Side-chain replacements in a minibinder against ribosomal protein L7Ae

The target was ribosomal protein L7Ae from Thermanaeromonas, a member of a family of RNA-binding proteins. The site lay mainly on two helices, one near each end of the chain, and combined nonpolar surface with several charged side chains.

Target sequence: MERKVREIFGLALRARKLAWGARAVKAGLKKGEIHFVWIAKDASSRLQEDFQQACRRAGVKIAIGGTKQELGCALGKEPCAVIGLKDIGFASLIQQALKGVDGKSLR

Starting design, a helical minibinder of 94 residues: SEEELVEKYLEELERLYRDFERYAEKLKNKEYREKILSQVEAFFNLAKNFIREIPYDEEYDEGGLSPEEIYEEVIEDFKEFLREQIEDIAEEQQ

Modelled complex:
Amino acid sequence: MERKVREIFGLALRARKLAWGARAVKAGLKKGEIHFVWIAKDASSRLQEDFQQACRRAGVKIAIGGTKQELGCALGKEPCAVIGLKDIGFASLIQQALKGVDGKSLR
Amino acid sequence: SEEELVEKYLEELERLYRDFERYAEKLKNKEYREKILSQVEAFFNLAKNFIREIPYDEEYDEGGLSPEEIYEEVIEDFKEFLREQIEDIAEEQQ
Repeated sequence: MERKVREIFGLALRARKLAWGARAVKAGLKKGEIHFVWIAKDASSRLQEDFQQACRRAGVKIAIGGTKQELGCALGKEPCAVIGLKDIGFASLIQQALKGVDGKSLR
Repeated sequence: SEEELVEKYLEELERLYRDFERYAEKLKNKEYREKILSQVEAFFNLAKNFIREIPYDEEYDEGGLSPEEIYEEVIEDFKEFLREQIEDIAEEQQ
């Protein structure tokens, strides 16, 4: 996981703007509270497809990266497959950081 | 007072931001400079907003940390973010 992304997630977690885990993120998507989703690359194909579809319906961007263990360790939590950002500012910043990393636009 | 503590940490964030801005102004590539500064400014504003919100959040609890300890962690997060930008700049200059 890119170090800049880790710092953005860290601040979002402290500010209580981060949803942690598939159930919390899915609930937040239904409420319109989620503005960006991150899913671990070792999450099952079914889970990845499910969240990609849910995000498409909600008009929310999703990125794939890191392992469940990396996401957990980065934030001092248990391994987890899915993280959501509950704030447009954080969502915009992380998308900017990702676009600059390899020069590719994320969805 | 809480106001004095918040002001102290907002001033430290501002100092870090201005130091980085001065460093980045030396970059010749305007588009790259603006991209980097935009990200740093966004982080800076999010960090400021968080520090300002803590005194008004009666239910905020970070595992027994004092407001000062929480603000120090925010400062460290920003310093690390800035360090990553400096590393990216160094690689771009190669």

On the target, Ile8, Leu11, Ala15, Phe90 and Leu93 supplied nonpolar surface, while Arg3, Lys4, Glu7, Arg14 and Arg16 supplied charge. The binder faced them with its second and third helices and the connecting loop. All structures and binding outcomes described here were computed, and none was measured. Each step made two replacements in the best design so far, called the template, and was compared with it.

The first step combined L46M and F81Y. Binder Leu46 had rested against target Gly89, Phe90 and Leu93, and Phe81 against target Lys4, Glu7 and Ile8. The variant underperformed the template by a wide margin in silico and could not be placed reliably on the target. Flexible methionine may have fitted less well than branched leucine, although the added tyrosine hydroxyl could not be excluded as a cause.

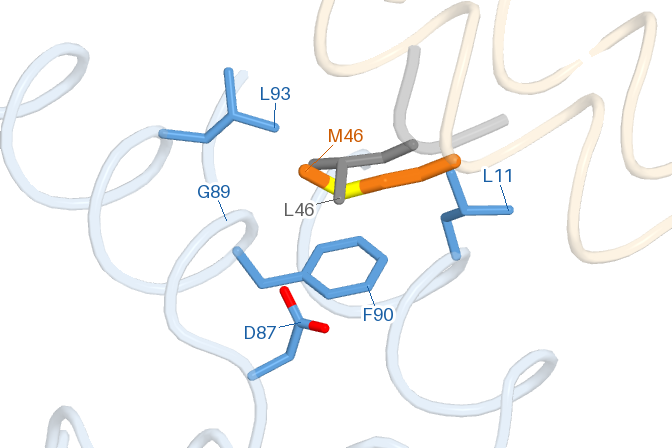
L46M near target Leu11, Asp87, Gly89, Phe90 and Leu93, with the old side chain gray, the new one orange and target residues blue. Throughout, dashed lines are the polar contacts of just the one model drawn; the text follows the consensus of the predictions, so the two can differ.

Step 2 introduced A42L and D57E. Binder Ala42 had touched target Leu93, whereas Asp57 only grazed target Arg16. This design outperformed the template in silico and replaced it. Leu42 reached target Ser92 as well as Leu93, while Glu57 made no lasting contact. Farther away, binder Gln85 gained a hydrogen bond to target Lys4, and Asp88 a salt bridge to target Arg3. Fuller coverage of the nonpolar surface by leucine was a plausible reason, though neither replacement was tested alone.

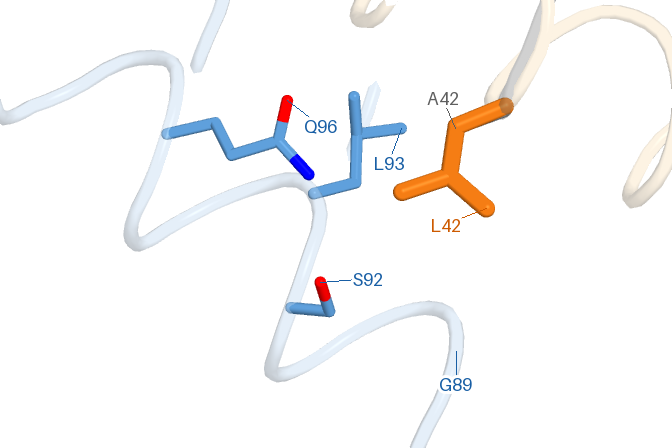
A42L with target Gly89, Ser92, Leu93 and Gln96.

Step 3 paired F43A with E73R. The ring of binder Phe43 had lain among target Glu7, Ile8, Leu11 and Leu93, and Glu73 had formed a salt bridge with target Arg14. In silico, the pair underperformed heavily, giving no dependable binding geometry. Alanine probably left a gap between the two target helices, and arginine would have turned an attraction into a repulsion.

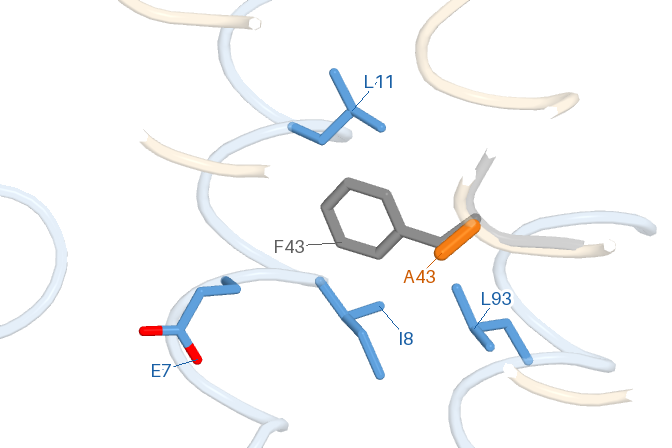
F43A, laid onto the template's pose, with target Glu7, Ile8, Leu11 and Leu93.

In step 4, S38H replaced a binder serine hydrogen-bonded to target Gln96, and F43L replaced the ring beside target Ile8, Leu11 and Leu93. The variant underperformed greatly in silico, and its position was uncertain. Leucine kept the nonpolar character but may have lacked the ring's breadth, and histidine may have been too bulky for the serine's place.

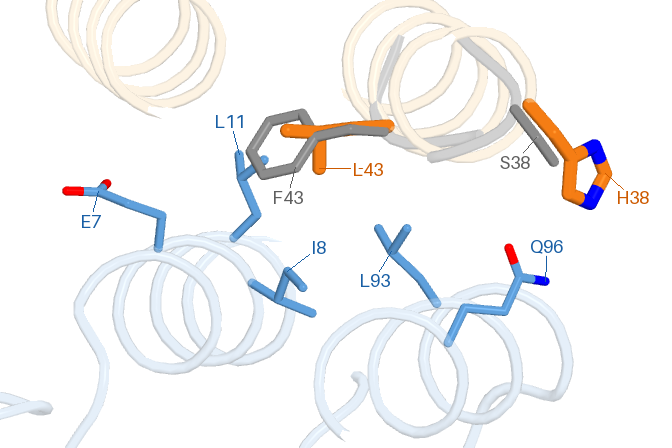
F43L and S38H with target Glu7, Ile8, Leu11, Leu93 and Gln96.

E73Y and E84D followed in step 5. Binder Glu73 had paired with target Arg14, while Glu84 lay against target Lys4 and hydrogen-bonded to its backbone, close to the like-charged target Glu7. The design underperformed severely in silico, with no trustworthy model of the complex. Tyrosine could not preserve the salt bridge, and the shorter aspartate may have missed the backbone.

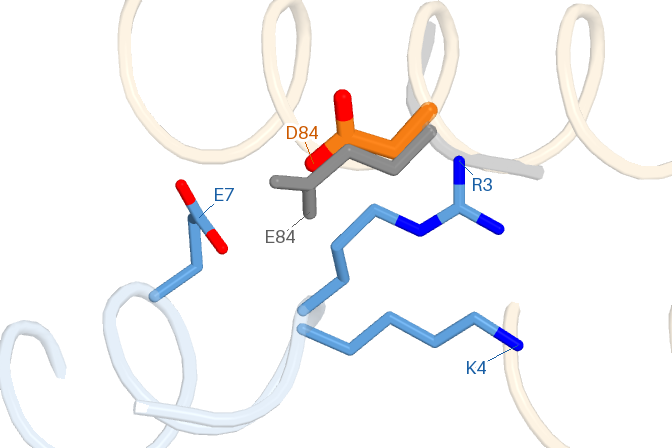
E84D, laid onto the template's pose, with target Arg3, Lys4 and Glu7.

Step 6 exchanged two binder acids through D77V and E84S. Asp77 had formed a salt bridge with target Arg14, and Glu84 had contacted target Lys4. This variant underperformed by a large margin in silico. Val77 touched target Glu7 and Ser84 touched target Arg3, while binder Asp88 and Glu91 lost their salt bridges to Arg3. These small side chains apparently offered too little contact to offset the lost polar interactions.

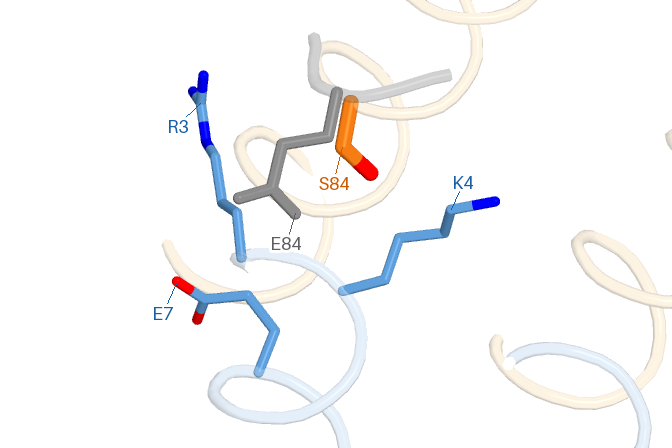
E84S with target Arg3, Lys4 and Glu7.

Step 7 combined E12K, at a first-helix position with no persistent target contact, and F43A, at the ring wedged between target Ile8, Leu11 and Leu93. In silico the design underperformed sharply and settled into no clear arrangement. With binder Glu12 outside the interface, loss of the ring was the likelier cause.

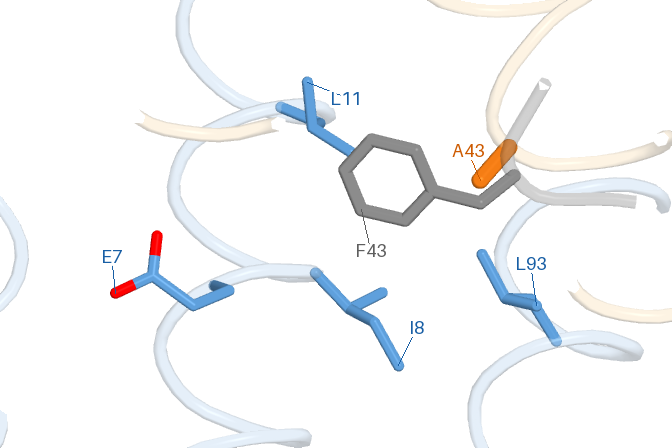
F43A with target Glu7, Ile8, Leu11 and Leu93.

The replacements in step 8 were E73D and F81N. Binder Glu73 had engaged target Arg14, and Phe81 had covered target Lys4, Glu7 and Ile8. The variant greatly underperformed in silico, and its docking was unresolved. Aspartate kept the charge with less reach, while asparagine substituted a small polar group for a broad ring; either could have been responsible.

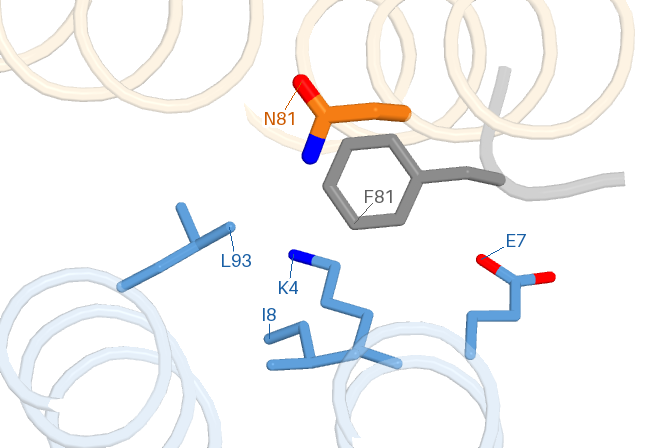
F81N with target Lys4, Glu7, Ile8 and Leu93.

Step 9 introduced F50A and Y60F. Binder Phe50 had contacted target Arg14 and Ala15, while Tyr60, in the loop, lay against target Arg16 and hydrogen-bonded to the Arg14 backbone. The pair outperformed the template in silico and was carried forward. Ala50 touched only Ala15, Phe60 had no consistent target contact, and the backbone of binder Glu84 gained a hydrogen bond to target Arg3. The contacts did not readily explain the gain, since both replaced positions touched less of the target.

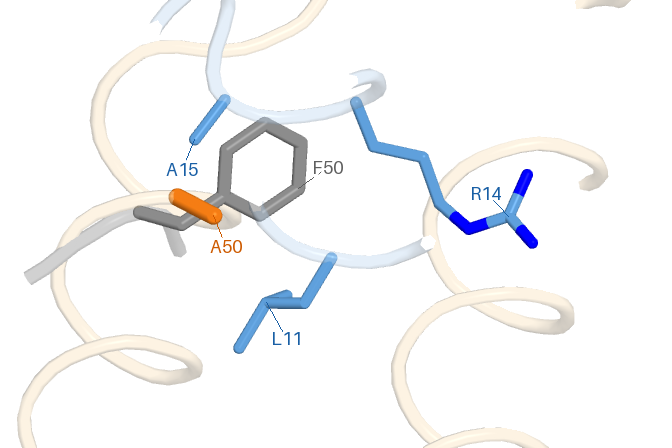
F50A with target Leu11, Arg14 and Ala15.

Step 10 tested F43N and E57D. Binder Phe43 still occupied the patch around target Ile8, Leu11 and Leu93, and in this template Glu57 formed a salt bridge with target Arg16. The design underperformed drastically in silico, yielding no credible complex. A polar amide was probably ill suited to that nonpolar patch, and the shorter acid may also have lost its partner.

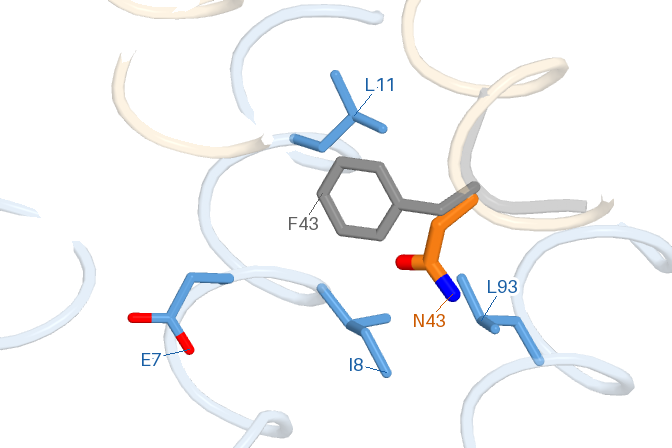
F43N, laid onto the template's pose, with target Glu7, Ile8, Leu11 and Leu93.

In step 11, L42K and E91K added two lysines. Binder Leu42 had covered target Ser92 and Leu93, and Glu91 had only brushed target Arg3. This design underperformed in silico. Lys42 hydrogen-bonded to Ser92 but no longer covered Leu93, Lys91 made no regular contact, and binder Glu84 and Asp88 lost their links to Arg3. The new hydrogen bond probably did not repay the lost nonpolar contact, and extra positive charge may have been unwelcome near Arg3.

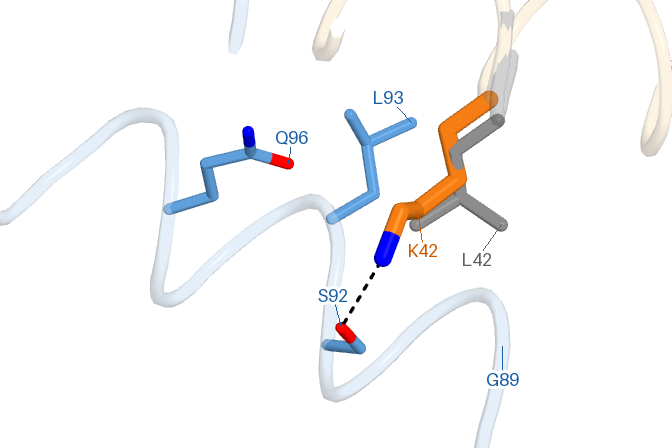
L42K with target Gly89, Ser92, Leu93 and Gln96.

Step 12 combined F43L and L46E, at binder residues that flanked target Leu93 and also reached target Leu11 and Phe90, respectively. The result underperformed the template by far in silico and had no well-defined placement. Burying a carboxylate against nonpolar surface was likely costly, on top of losing the ring.

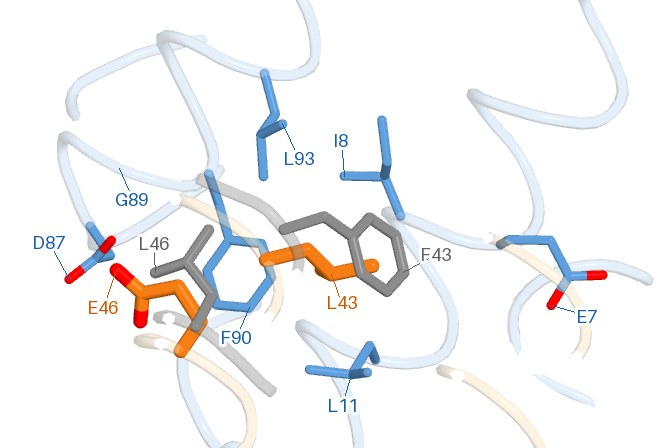
L46E and F43L with target Glu7, Ile8, Leu11, Asp87, Gly89, Phe90 and Leu93.

Step 13 made F60I and E73I. Binder Phe60 had no stable target contact, whereas Glu73 lay along target Arg14 and paired with its charge. In silico the variant underperformed heavily, and its binding mode was uncertain. Loss of the salt bridge was the more direct explanation, although isoleucine could also have disturbed the loop.

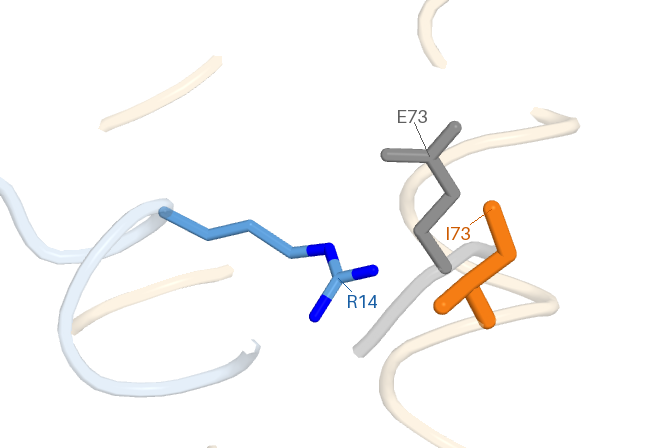
E73I with target Arg14.

Step 14 introduced D77F and E84I. Binder Asp77 had paired with target Arg14, and Glu84 had hydrogen-bonded to target Arg3 and Lys4 while sitting near target Glu7. The design outperformed the template in silico and took its place. Phe77 lay over target Gly10 and Leu11, and Ile84 against Arg3 and Lys4. Binder Ile70 now touched Arg14, and Glu80 formed a salt bridge with Arg3 as Asp88 lost one. Unlike the valine and serine of step 6, these larger nonpolar residues apparently buried enough surface to compensate for the acids. Glycine's lack of a side chain probably left room for the ring.

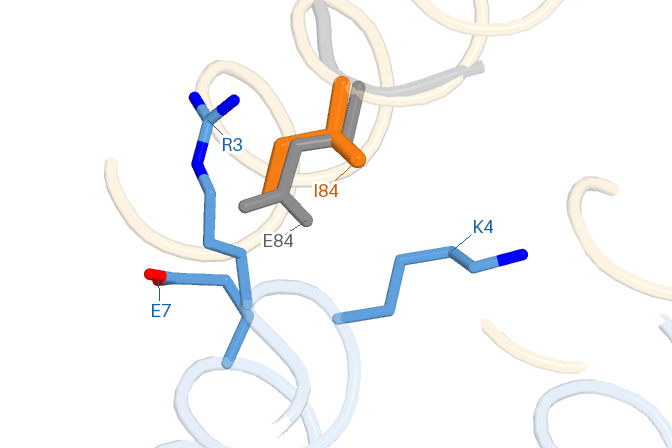
E84I with target Arg3, Lys4 and Glu7.

Step 15 paired L42F with A47R. Binder Leu42 had contacted target Ser92 and Leu93, and Ala47 had sat against target Leu11. The pair underperformed severely in silico and could not be docked convincingly. Arginine probably brought excess bulk and charge to a tight nonpolar spot, and phenylalanine may have overfilled position 42.

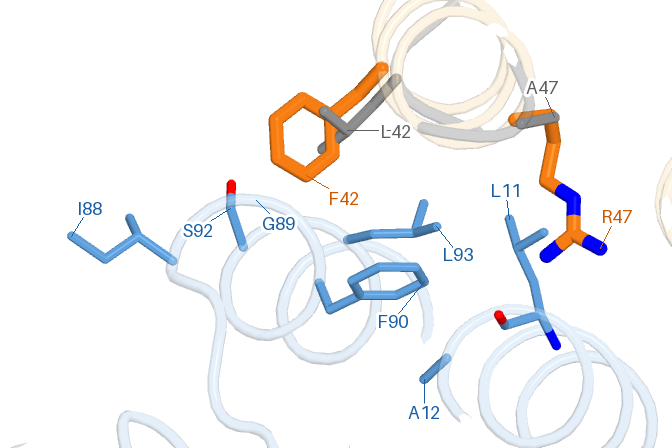
L42F and A47R, laid onto the template's pose, with target Leu11, Ala12, Ile88, Gly89, Phe90, Ser92 and Leu93.

In step 16, A47F and F77K altered two binder residues that touched target Leu11, the latter also covering target Gly10. This variant underperformed greatly in silico, leaving its orientation undetermined. Position 47 may again have lacked room, while lysine removed a flat ring and added positive charge near target Arg14.

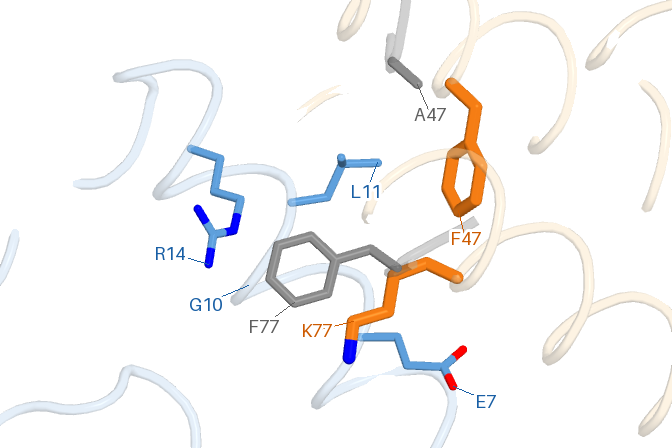
F77K and A47F with target Glu7, Gly10, Leu11 and Arg14.

Step 17 swapped acid lengths with E80D and D88E. Binder Glu80 had paired with target Arg3 while lying against target Glu7, and Asp88 had paired with target Lys4. The design roughly matched the template in silico and was not adopted. Asp80 lost its salt bridge and remained beside Glu7; Glu88 kept its bridge but approached target Glu2. These peripheral charges seemed tolerant of small shifts.

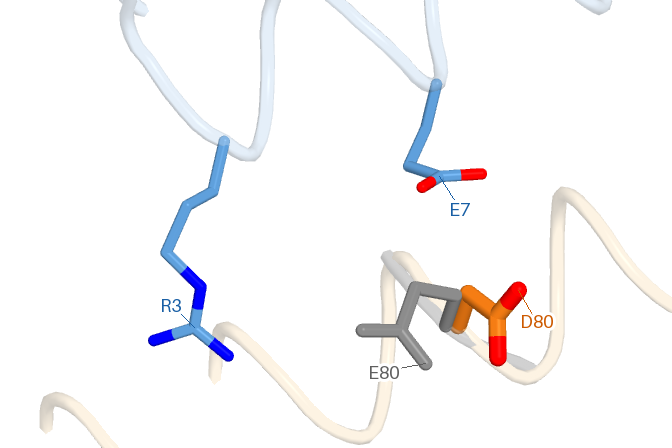
E80D with target Arg3 and Glu7.

F43V and E62W made up step 18. Binder Phe43 had spanned target Glu7, Ile8, Leu11 and Leu93, and Glu62, in the loop, had formed a salt bridge with target Arg16. In silico the variant underperformed by a wide margin, with no reliable bound structure. Valine was probably too small to span the patch, and tryptophan removed a complementary charge.

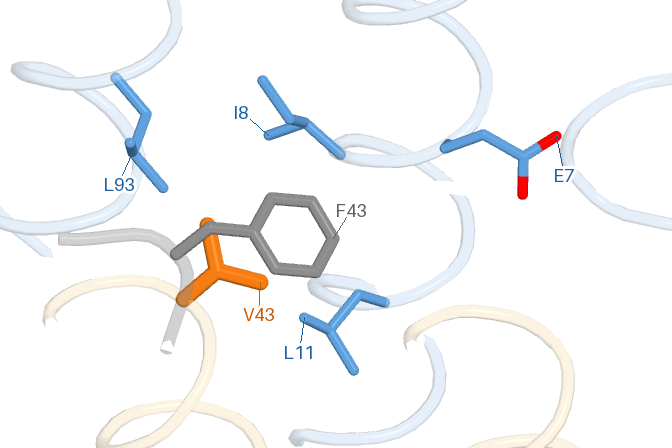
F43V with target Glu7, Ile8, Leu11 and Leu93.

Step 19 combined I70E and F81Y. Binder Ile70 had touched target Arg14, and Phe81 had lain against target Lys4 and Ile8. The design performed about level with the template in silico and was not kept. Glu70 formed salt bridges with target Arg14 and Arg16, and Tyr81 retained the ring's contacts and added target Glu7. However, binder Ser38 lost its hydrogen bond to target Gln96, and Leu46 lost contact with target Leu93, so gains and losses may have cancelled. Tolerance of tyrosine here pointed toward L46M as the problem in step 1, although the templates differed.

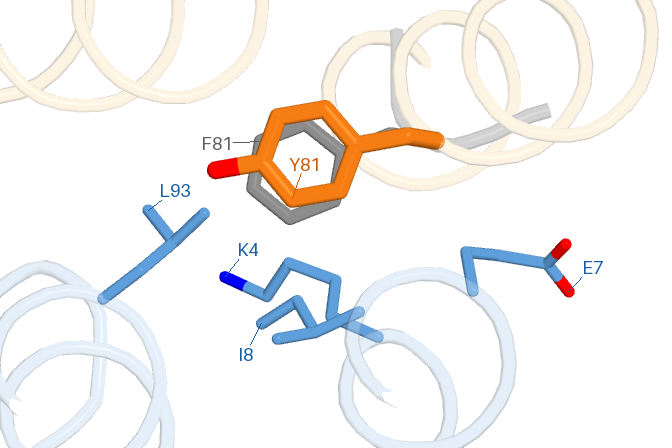
F81Y with target Lys4, Glu7, Ile8 and Leu93.

The best design overall was that of step 14, carrying A42L, F50A, D57E, Y60F, D77F and E84I. It far outperformed the starting design in silico, and its interface was modelled with confidence.

Final design: SEEELVEKYLEELERLYRDFERYAEKLKNKEYREKILSQVELFFNLAKNAIREIPYEEEFDEGGLSPEEIYEEVIEFFKEFLRIQIEDIAEEQQ

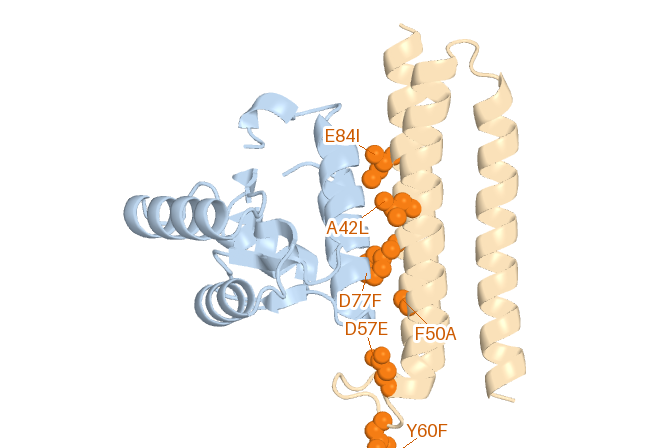
The whole final complex, with the target pale blue, the binder pale orange and side chains that differ from the start as orange spheres.

The predictions favored a nonpolar center on the binder, with Phe43 spanning target Ile8, Leu11 and Leu93, and leucines at 42 and 46 flanking Leu93. Every variant lacking Phe43 underperformed heavily. The third helix did best with a ring at 77 over target Gly10 and Leu11, phenylalanine or tyrosine at 81 against target Lys4 and Ile8, and isoleucine at 84 beside target Arg3 and Lys4. Small alanines suited binder positions 47 and 50, facing target Leu11 and Ala15.

Around this center, the predictions favored acids facing the target's basic residues. Binder Glu73 paired with target Arg14, and no variant that changed it held up. Binder Glu58 and Glu62 met target Arg16, Glu80 and Glu87 met target Arg3, and Asp88 met target Lys4. Because replacements always came in pairs, individual contributions remained inferences. On that basis, the changes to avoid were shrinking Phe43, giving up Glu73, enlarging Ala47, and placing charged or small polar side chains against the target's nonpolar surface.